Engineer: The target is the ADF-H domain of twinfilin from Aedes aegypti: QTGIKANAELLKFFGKCKDGKTRVLKVSIENEELALVDHKAVKKDWEKDYDALVKPLVEDDVPCYILYRLDYKIPTGYAWLLLSWVPEAATVRQKMLYASTKATLKLEFGSSNIKEEINATTKEETTLKGYQKHKI

The starting antibody Fv is: VH: QVELVQSGAEVKKPGESLKISCKGSGYTSTFVLIGWVRQAPGKGLEWMGIILFGSLFTRYSPSFQGQVTISADKSISTAYLQWSSLKASDTAMYYCARDDEDIDASAFWYWGQGTLVTVSS VL: DIALTQPASVSGSPGQSITISCTGTSSDVWSNFDVSWYQQHPGKAPKLMIYEVTKRPSGVSNRFSGSKSGNTASLTISGLQAEDEADYYCSSLNARTFHAVFGGGTKLTVL

The predicted pose of the binder on its target:
Amino acid sequence: QTGIKANAELLKFFGKCKDGKTRVLKVSIENEELALVDHKAVKKDWEKDYDALVKPLVEDDVPCYILYRLDYKIPTGYAWLLLSWVPEAATVRQKMLYASTKATLKLEFGSSNIKEEINATTKEETTLKGYQKHKI
Amino acid sequence: QVELVQSGAEVKKPGESLKISCKGSGYTSTFVLIGWVRQAPGKGLEWMGIILFGSLFTRYSPSFQGQVTISADKSISTAYLQWSSLKASDTAMYYCARDDEDIDASAFWYWGQGTLVTVSS
Amino acid sequence: DIALTQPASVSGSPGQSITISCTGTSSDVWSNFDVSWYQQHPGKAPKLMIYEVTKRPSGVSNRFSGSKSGNTASLTISGLQAEDEADYYCSSLNARTFHAVFGGGTKLTVL
Repeated sequence: QTGIKANAELLKFFGKCKDGKTRVLKVSIENEELALVDHKAVKKDWEKDYDALVKPLVEDDVPCYILYRLDYKIPTGYAWLLLSWVPEAATVRQKMLYASTKATLKLEFGSSNIKEEINATTKEETTLKGYQKHKI
Repeated sequence: QVELVQSGAEVKKPGESLKISCKGSGYTSTFVLIGWVRQAPGKGLEWMGIILFGSLFTRYSPSFQGQVTISADKSISTAYLQWSSLKASDTAMYYCARDDEDIDASAFWYWGQGTLVTVSS
Repeated sequence: DIALTQPASVSGSPGQSITISCTGTSSDVWSNFDVSWYQQHPGKAPKLMIYEVTKRPSGVSNRFSGSKSGNTASLTISGLQAEDEADYYCSSLNARTFHAVFGGGTKLTVL
């Protein structure tokens, strides 16, 4: 028996989203799988896109993973941020589920592509200011 | 209707391996939490660890980390507690316990009948 | 890690009320945990009496009630009956580390 893994649609999108056009994708755990919930295209530079594109993806009390493309380059392409949204009000069962599945998500997306990681439990931590505080 | 049925009592010698089981009925939820609890003769309850069936995520009490292995087979709704080398101090009653699928995983609602493990030379 | 401290024993007469305490080691960690209480008669598996600090499972008598103040949770049993004589354990799960712990247990003697 295997743990939770990305479904076929998500795996395919992991490849496609590195084409330079995708700014952000939302991933959740649905039906024992990591599933693509939503994605948004690049509109402006990454700092200007951040709050506008991330805020609508973060639902009150509903955990998810957000993969956000930063504009700086690494040998394998662009660097990505993994934002793990697990609010304090989430159920203990969901907290366990998202804590345990994060490593699989990183491996399947490409661990070398994820250069920054934030574990957010409050909405403030999901904002650009929250990102900036995390770096300090 | 939730029922947890544990494997039968065991009499073992130090150094022997052992794997005991806890089979659940009345559930197929992918996110049930199964815990293992030890009770030495005349002593209190000790939390050993848990497994979340959906992800097979495990967490151990620091006192038992590296001492036992908790595992599961989702296809037969069974959790396991396993020792590679038993000690006399492992003599105890071992309970499995499960949360309620409709209530957040904060308490053990359903308990197995217990498996008595006796380890003596 | 947290530790839960309970008195070793309490006693009361039939009809009286008694309270069993369960004290944690850290107020910050303790304030974020749900507390549950279990009753165990000799030779039997434990039975859940209280979950989420104050809630009773279906089928548990309203003579059993739970509360929490600061670092201390309390189980109160009113109208004591002979069958209440048992061991009682508090327990808590840390929602951030996913570690659980039981208190040391309290033996309740009726008369």

Where do they meet?

Analyst: Mainly along the target's helical stretch from V92 to S100, with I4 and E32 on nearby loops. Numbering runs sequentially along each chain, not by an antibody scheme. All structures and outcomes here are computed predictions, plausible but unconfirmed by measurement.

Engineer: The first round is heavy-chain F31->N. What happens?

Analyst: It ranks far lower. The phenylalanine lies against target I4, E32, R93 and L97, and with asparagine no reliable pose emerges. A small polar amide probably cannot replace the ring's broad nonpolar surface.

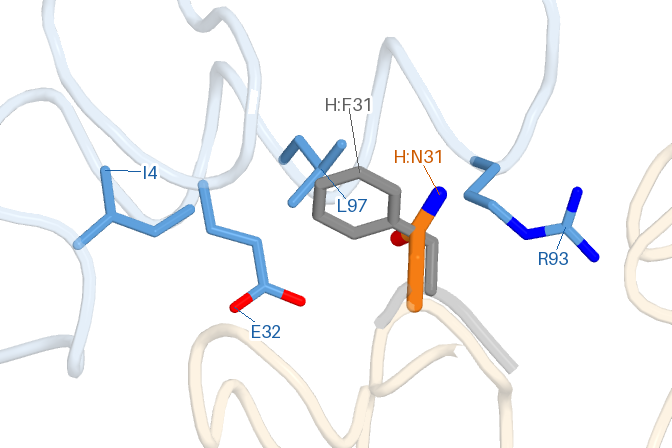
Heavy-chain F31->N, with the old side chain gray, the new one orange, and target I4, E32, R93 and L97 blue. Only one of the repeated predictions is pictured each time, with dashes for its possible hydrogen bonds; some don't hold up in repeat predictions, and the text doesn't count them.

Engineer: And heavy-chain F31->Q/L52->I/D104->F?

Analyst: The modelled interface deteriorates sharply, leaving the binder's placement uncertain. Besides removing the ring at 31, this alters a leucine touching target M96 and L97 and an aspartate hydrogen-bonded to the target backbone at V92 and R93. Their effects cannot be separated.

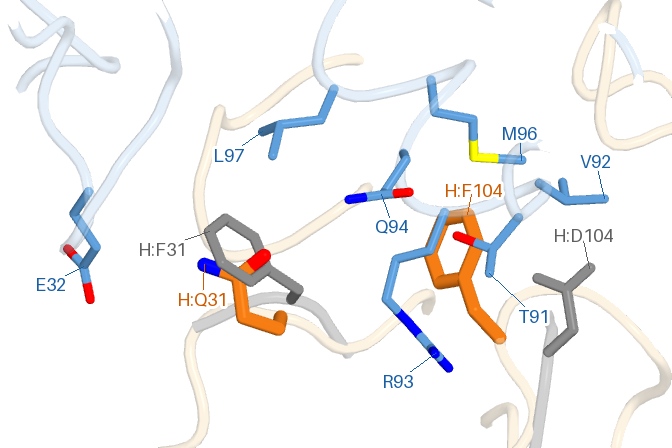
Heavy-chain F31->Q/D104->F laid onto the earlier pose, near target E32, V92, R93 and L97.

Engineer: What about heavy-chain G54->V/S55->N/D102->N?

Analyst: That ranks higher and becomes the baseline. Where glycine only grazes target I4, valine rests against target E32. Heavy-chain N55 keeps the hydrogen bond to target S100 and also reaches T2 and I4, while heavy-chain N102 just brushes target R93. Fuller coverage of the loops may outweigh some lost contacts at heavy-chain D104, but no swap is isolated.

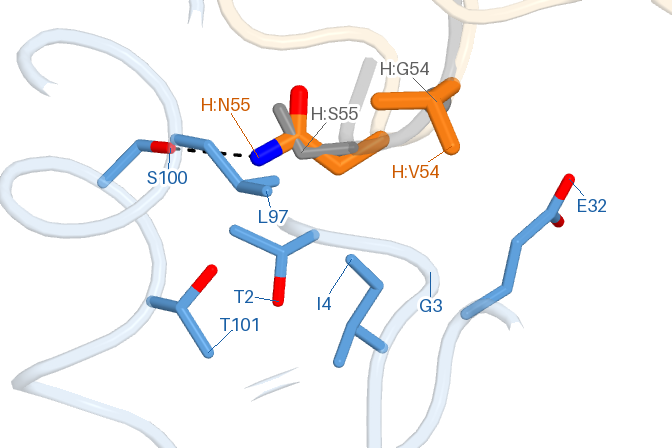
Heavy-chain S55->N/G54->V beside target T2, I4, E32 and S100.

Engineer: Heavy-chain V54->R/D99->Y with light-chain A95->D?

Analyst: This is predicted to weaken binding greatly, and it gives no dependable pose. Tyrosine cannot keep the aspartate's salt bridge to target R93, and arginine may be too bulky for the valine's place beside target E32. The light-chain alanine only skims target V92 and K95.

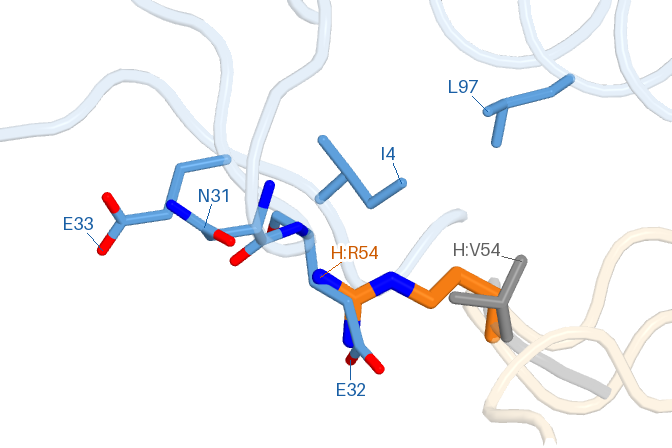
Heavy-chain V54->R laid onto the earlier pose, near target I4, E32 and L97.

Engineer: How does heavy-chain L52->Y fare?

Analyst: It ranks lower. Tyrosine still meets target M96 and L97, but heavy-chain F31 and L33 lose their packing against target R93, despite gains elsewhere. The larger ring seems to disturb its neighbours.

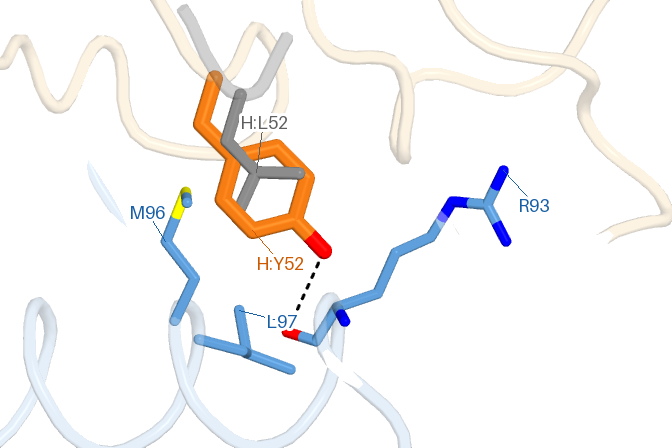
Heavy-chain L52->Y with target R93, M96 and L97.

Engineer: And heavy-chain T30->H?

Analyst: The ranking is essentially unchanged, so threonine stays. Both residues hydrogen-bond to target E32, and histidine's extra packing there brings no evident benefit.

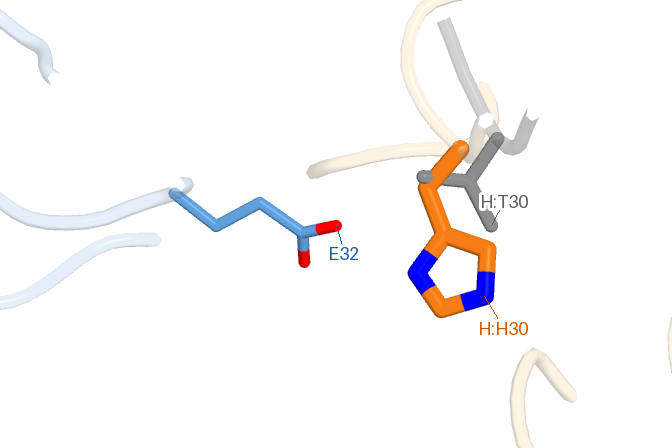
Heavy-chain T30->H beside target E32.

Engineer: What comes of heavy-chain L33->I/L52->G/F57->L?

Analyst: It is expected to hurt badly, with no trustworthy pose. All three original side chains surround target M96. Removing one and shrinking another plausibly opens up that hydrophobic enclosure.

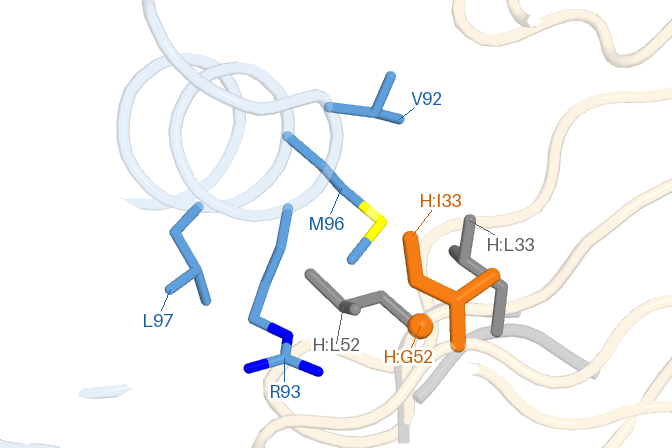
Heavy-chain L33->I/L52->G with target V92, R93, M96 and L97.

Engineer: Heavy-chain I103->T/D104->R/S106->L?

Analyst: The modelled interface improves, and all three carry forward. Heavy-chain R104 lies against target A89, whereas the aspartate touches T91, and its backbone hydrogen-bonds to that of target V92. Heavy-chain T103 and L106 make only glancing contact. Several backbone hydrogen bonds to target R93 disappear, as does the salt bridge from heavy-chain K74 to target E32, so the contacts don't readily explain the gain.

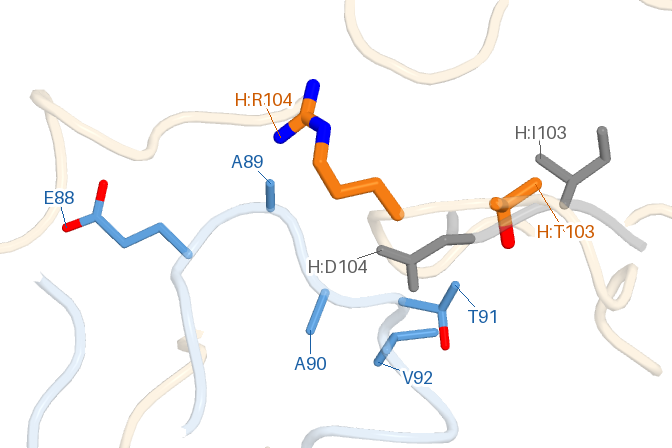
Heavy-chain D104->R/I103->T near target A89, T91 and V92, with the old binder laid onto the new pose.

Engineer: What about heavy-chain V54->T/D99->N with light-chain F98->R?

Analyst: It ranks far below the new baseline and has no convincing pose. Asparagine removes a negative charge facing target R93, and threonine adds polarity beside target E32. Arginine replaces a ring covering target K95, M96 and A99, where the lysine could repel it. Any of these may contribute.

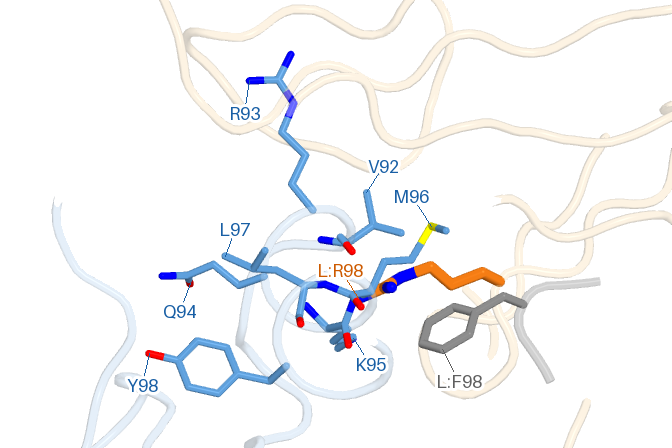
Light-chain F98->R laid onto the earlier pose, near target V92, K95 and M96.

Engineer: And heavy-chain F31->Y/F57->R/R104->S?

Analyst: Binding is predicted to weaken severely, and the placement is unreliable. In the baseline, heavy-chain F31 covers target R93, Q94 and L97, while heavy-chain F57 covers target M96 and S100. Added polarity may suit neither spot, and serine may fall short of target A89.

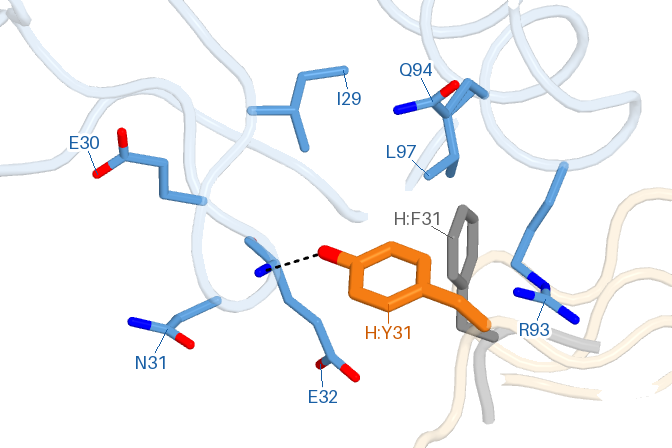
Heavy-chain F31->Y with target E32, R93, Q94 and L97.

Engineer: How does heavy-chain V32->G/L52->V/R98->E do?

Analyst: The modelled interface deteriorates. Glutamate turns a like-charge encounter with target R93 into a salt bridge, but glycine gives up most contact with that arginine, and heavy-chain V52 no longer reaches target L97. Heavy-chain F31 also loses packing. Better charge pairing apparently cannot make up for the looser fit.

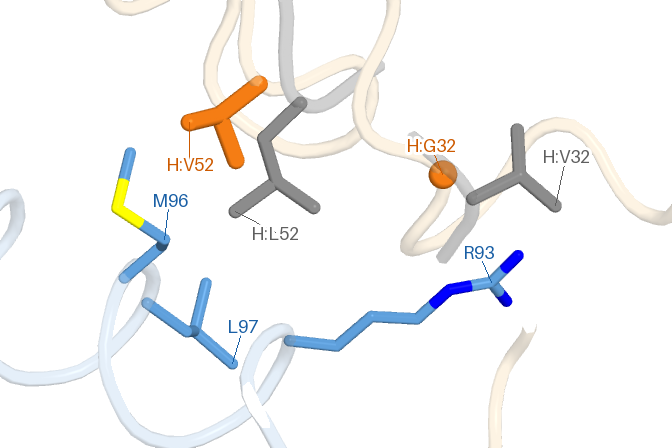
Heavy-chain L52->V/V32->G beside target R93, M96 and L97.

Engineer: Heavy-chain A105->S?

Analyst: It ranks about level, and alanine stays. Either residue only grazes target V92, so the hydroxyl probably has little to act on.

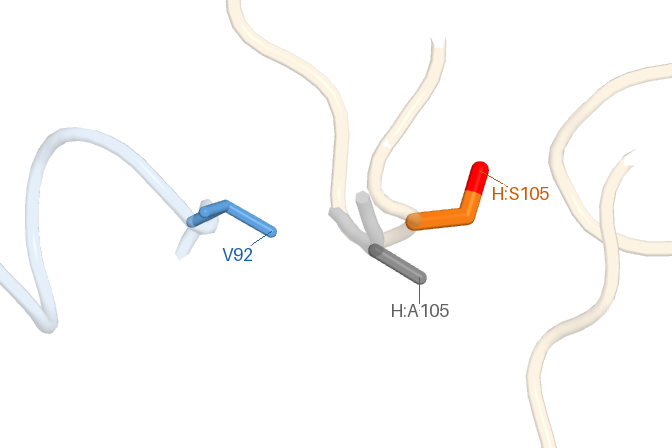
Heavy-chain A105->S beside target V92.

Engineer: What happens with heavy-chain F31->R/D99->I/D100->T?

Analyst: This round ranks much lower. The new arginine hardly meets target R93, and neither isoleucine nor threonine holds a steady contact. Losing both the aromatic packing and the salt bridge, while making the surroundings of target R93 more positive, is the likely cause.

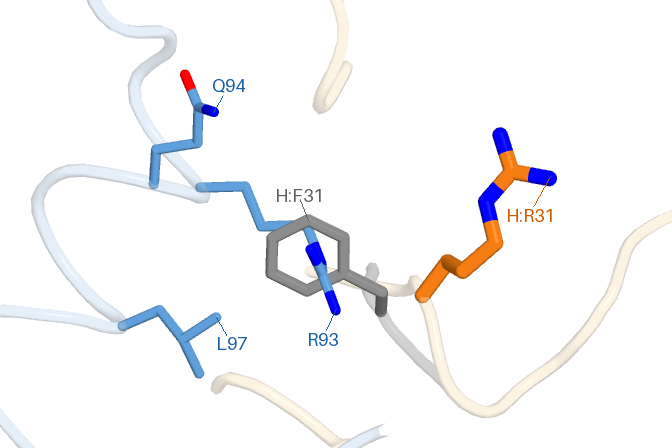
Heavy-chain F31->R with target R93, Q94 and L97.

Engineer: Heavy-chain L52->Y/L106->I with light-chain F98->I?

Analyst: Together they are expected to hurt considerably. Tyrosine keeps the leucine's partners and heavy-chain I106 settles against target V92, but the pose shifts. Light-chain I98 trades target K95 for S100, and heavy-chain F31 loses its hold on target R93 and Q94. That loss echoes the tyrosine swap alone, though the drop here is larger.

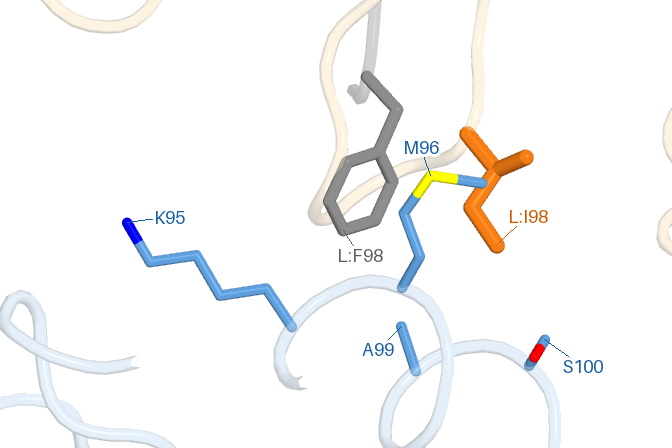
Light-chain F98->I with target K95, M96, A99 and S100.

Engineer: And heavy-chain L33->I by itself?

Analyst: It is predicted to strengthen binding, and it is kept. Isoleucine touches target V92, R93 and M96 just as leucine does, while heavy-chain K74 regains its salt bridge to target E32. The different branching may fit better, although the local contacts don't show why. This suggests the earlier triple containing it suffers from its other swaps, or from the combination.

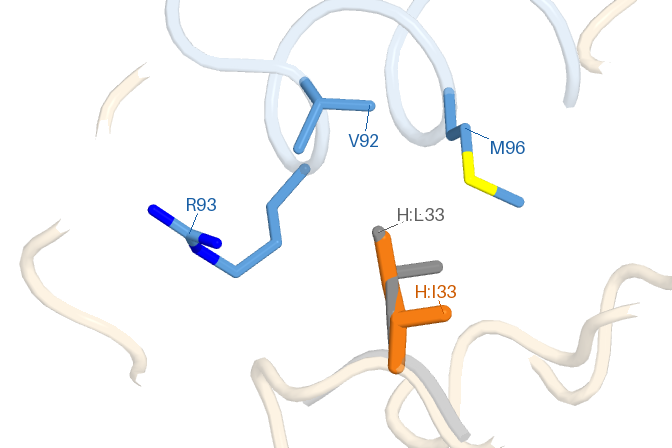
Heavy-chain L33->I beside target V92, R93 and M96.

Engineer: Which design is best overall?

Analyst: The one carrying heavy-chain L33->I/G54->V/S55->N/D102->N/I103->T/D104->R/S106->L, with the light chain unchanged. It ranks far higher than the start, and its interface is confidently predicted.

Its sequence is: VH: QVELVQSGAEVKKPGESLKISCKGSGYTSTFVIIGWVRQAPGKGLEWMGIILFVNLFTRYSPSFQGQVTISADKSISTAYLQWSSLKASDTAMYYCARDDENTRALAFWYWGQGTLVTVSS VL: DIALTQPASVSGSPGQSITISCTGTSSDVWSNFDVSWYQQHPGKAPKLMIYEVTKRPSGVSNRFSGSKSGNTASLTISGLQAEDEADYYCSSLNARTFHAVFGGGTKLTVL

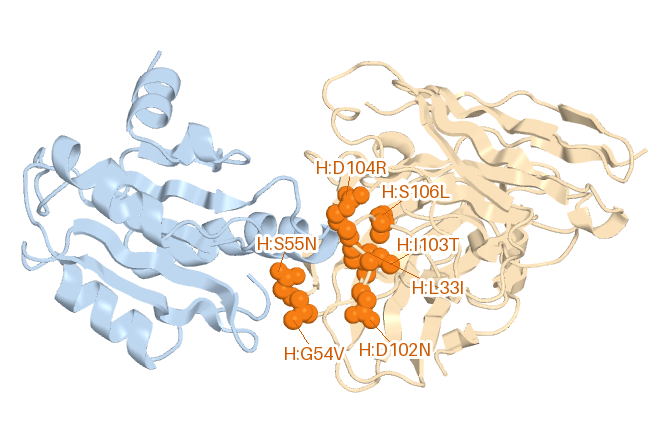
The whole final complex, with the target pale blue, the binder pale orange and side chains that differ from the start as orange spheres.

Engineer: So what does this target want from a binder?

Analyst: The predictions favor a close hydrophobic fit around target M96, supplied by heavy-chain I33, I50, L52 and F57 and light-chain F98. At target R93, they favor phenylalanine at heavy-chain 31 and an acidic side chain at heavy-chain 99. Every variant altering either ranks far lower, although 99 never changes alone.

Around the edges, they favor heavy-chain V54 against target E32, a hydrogen-bonding heavy-chain N55 at target S100, and heavy-chain T103, R104 and L106 along target A89 to R93. The evidence for these comes only from grouped swaps. Heavy-chain 30 and 105 tolerate the swaps tried.

The predictions argue against making the contacting phenylalanines more polar, removing the charge of heavy-chain D99, or enlarging or shrinking heavy-chain L52. An extra salt bridge is not expected to pay for lost packing in this core.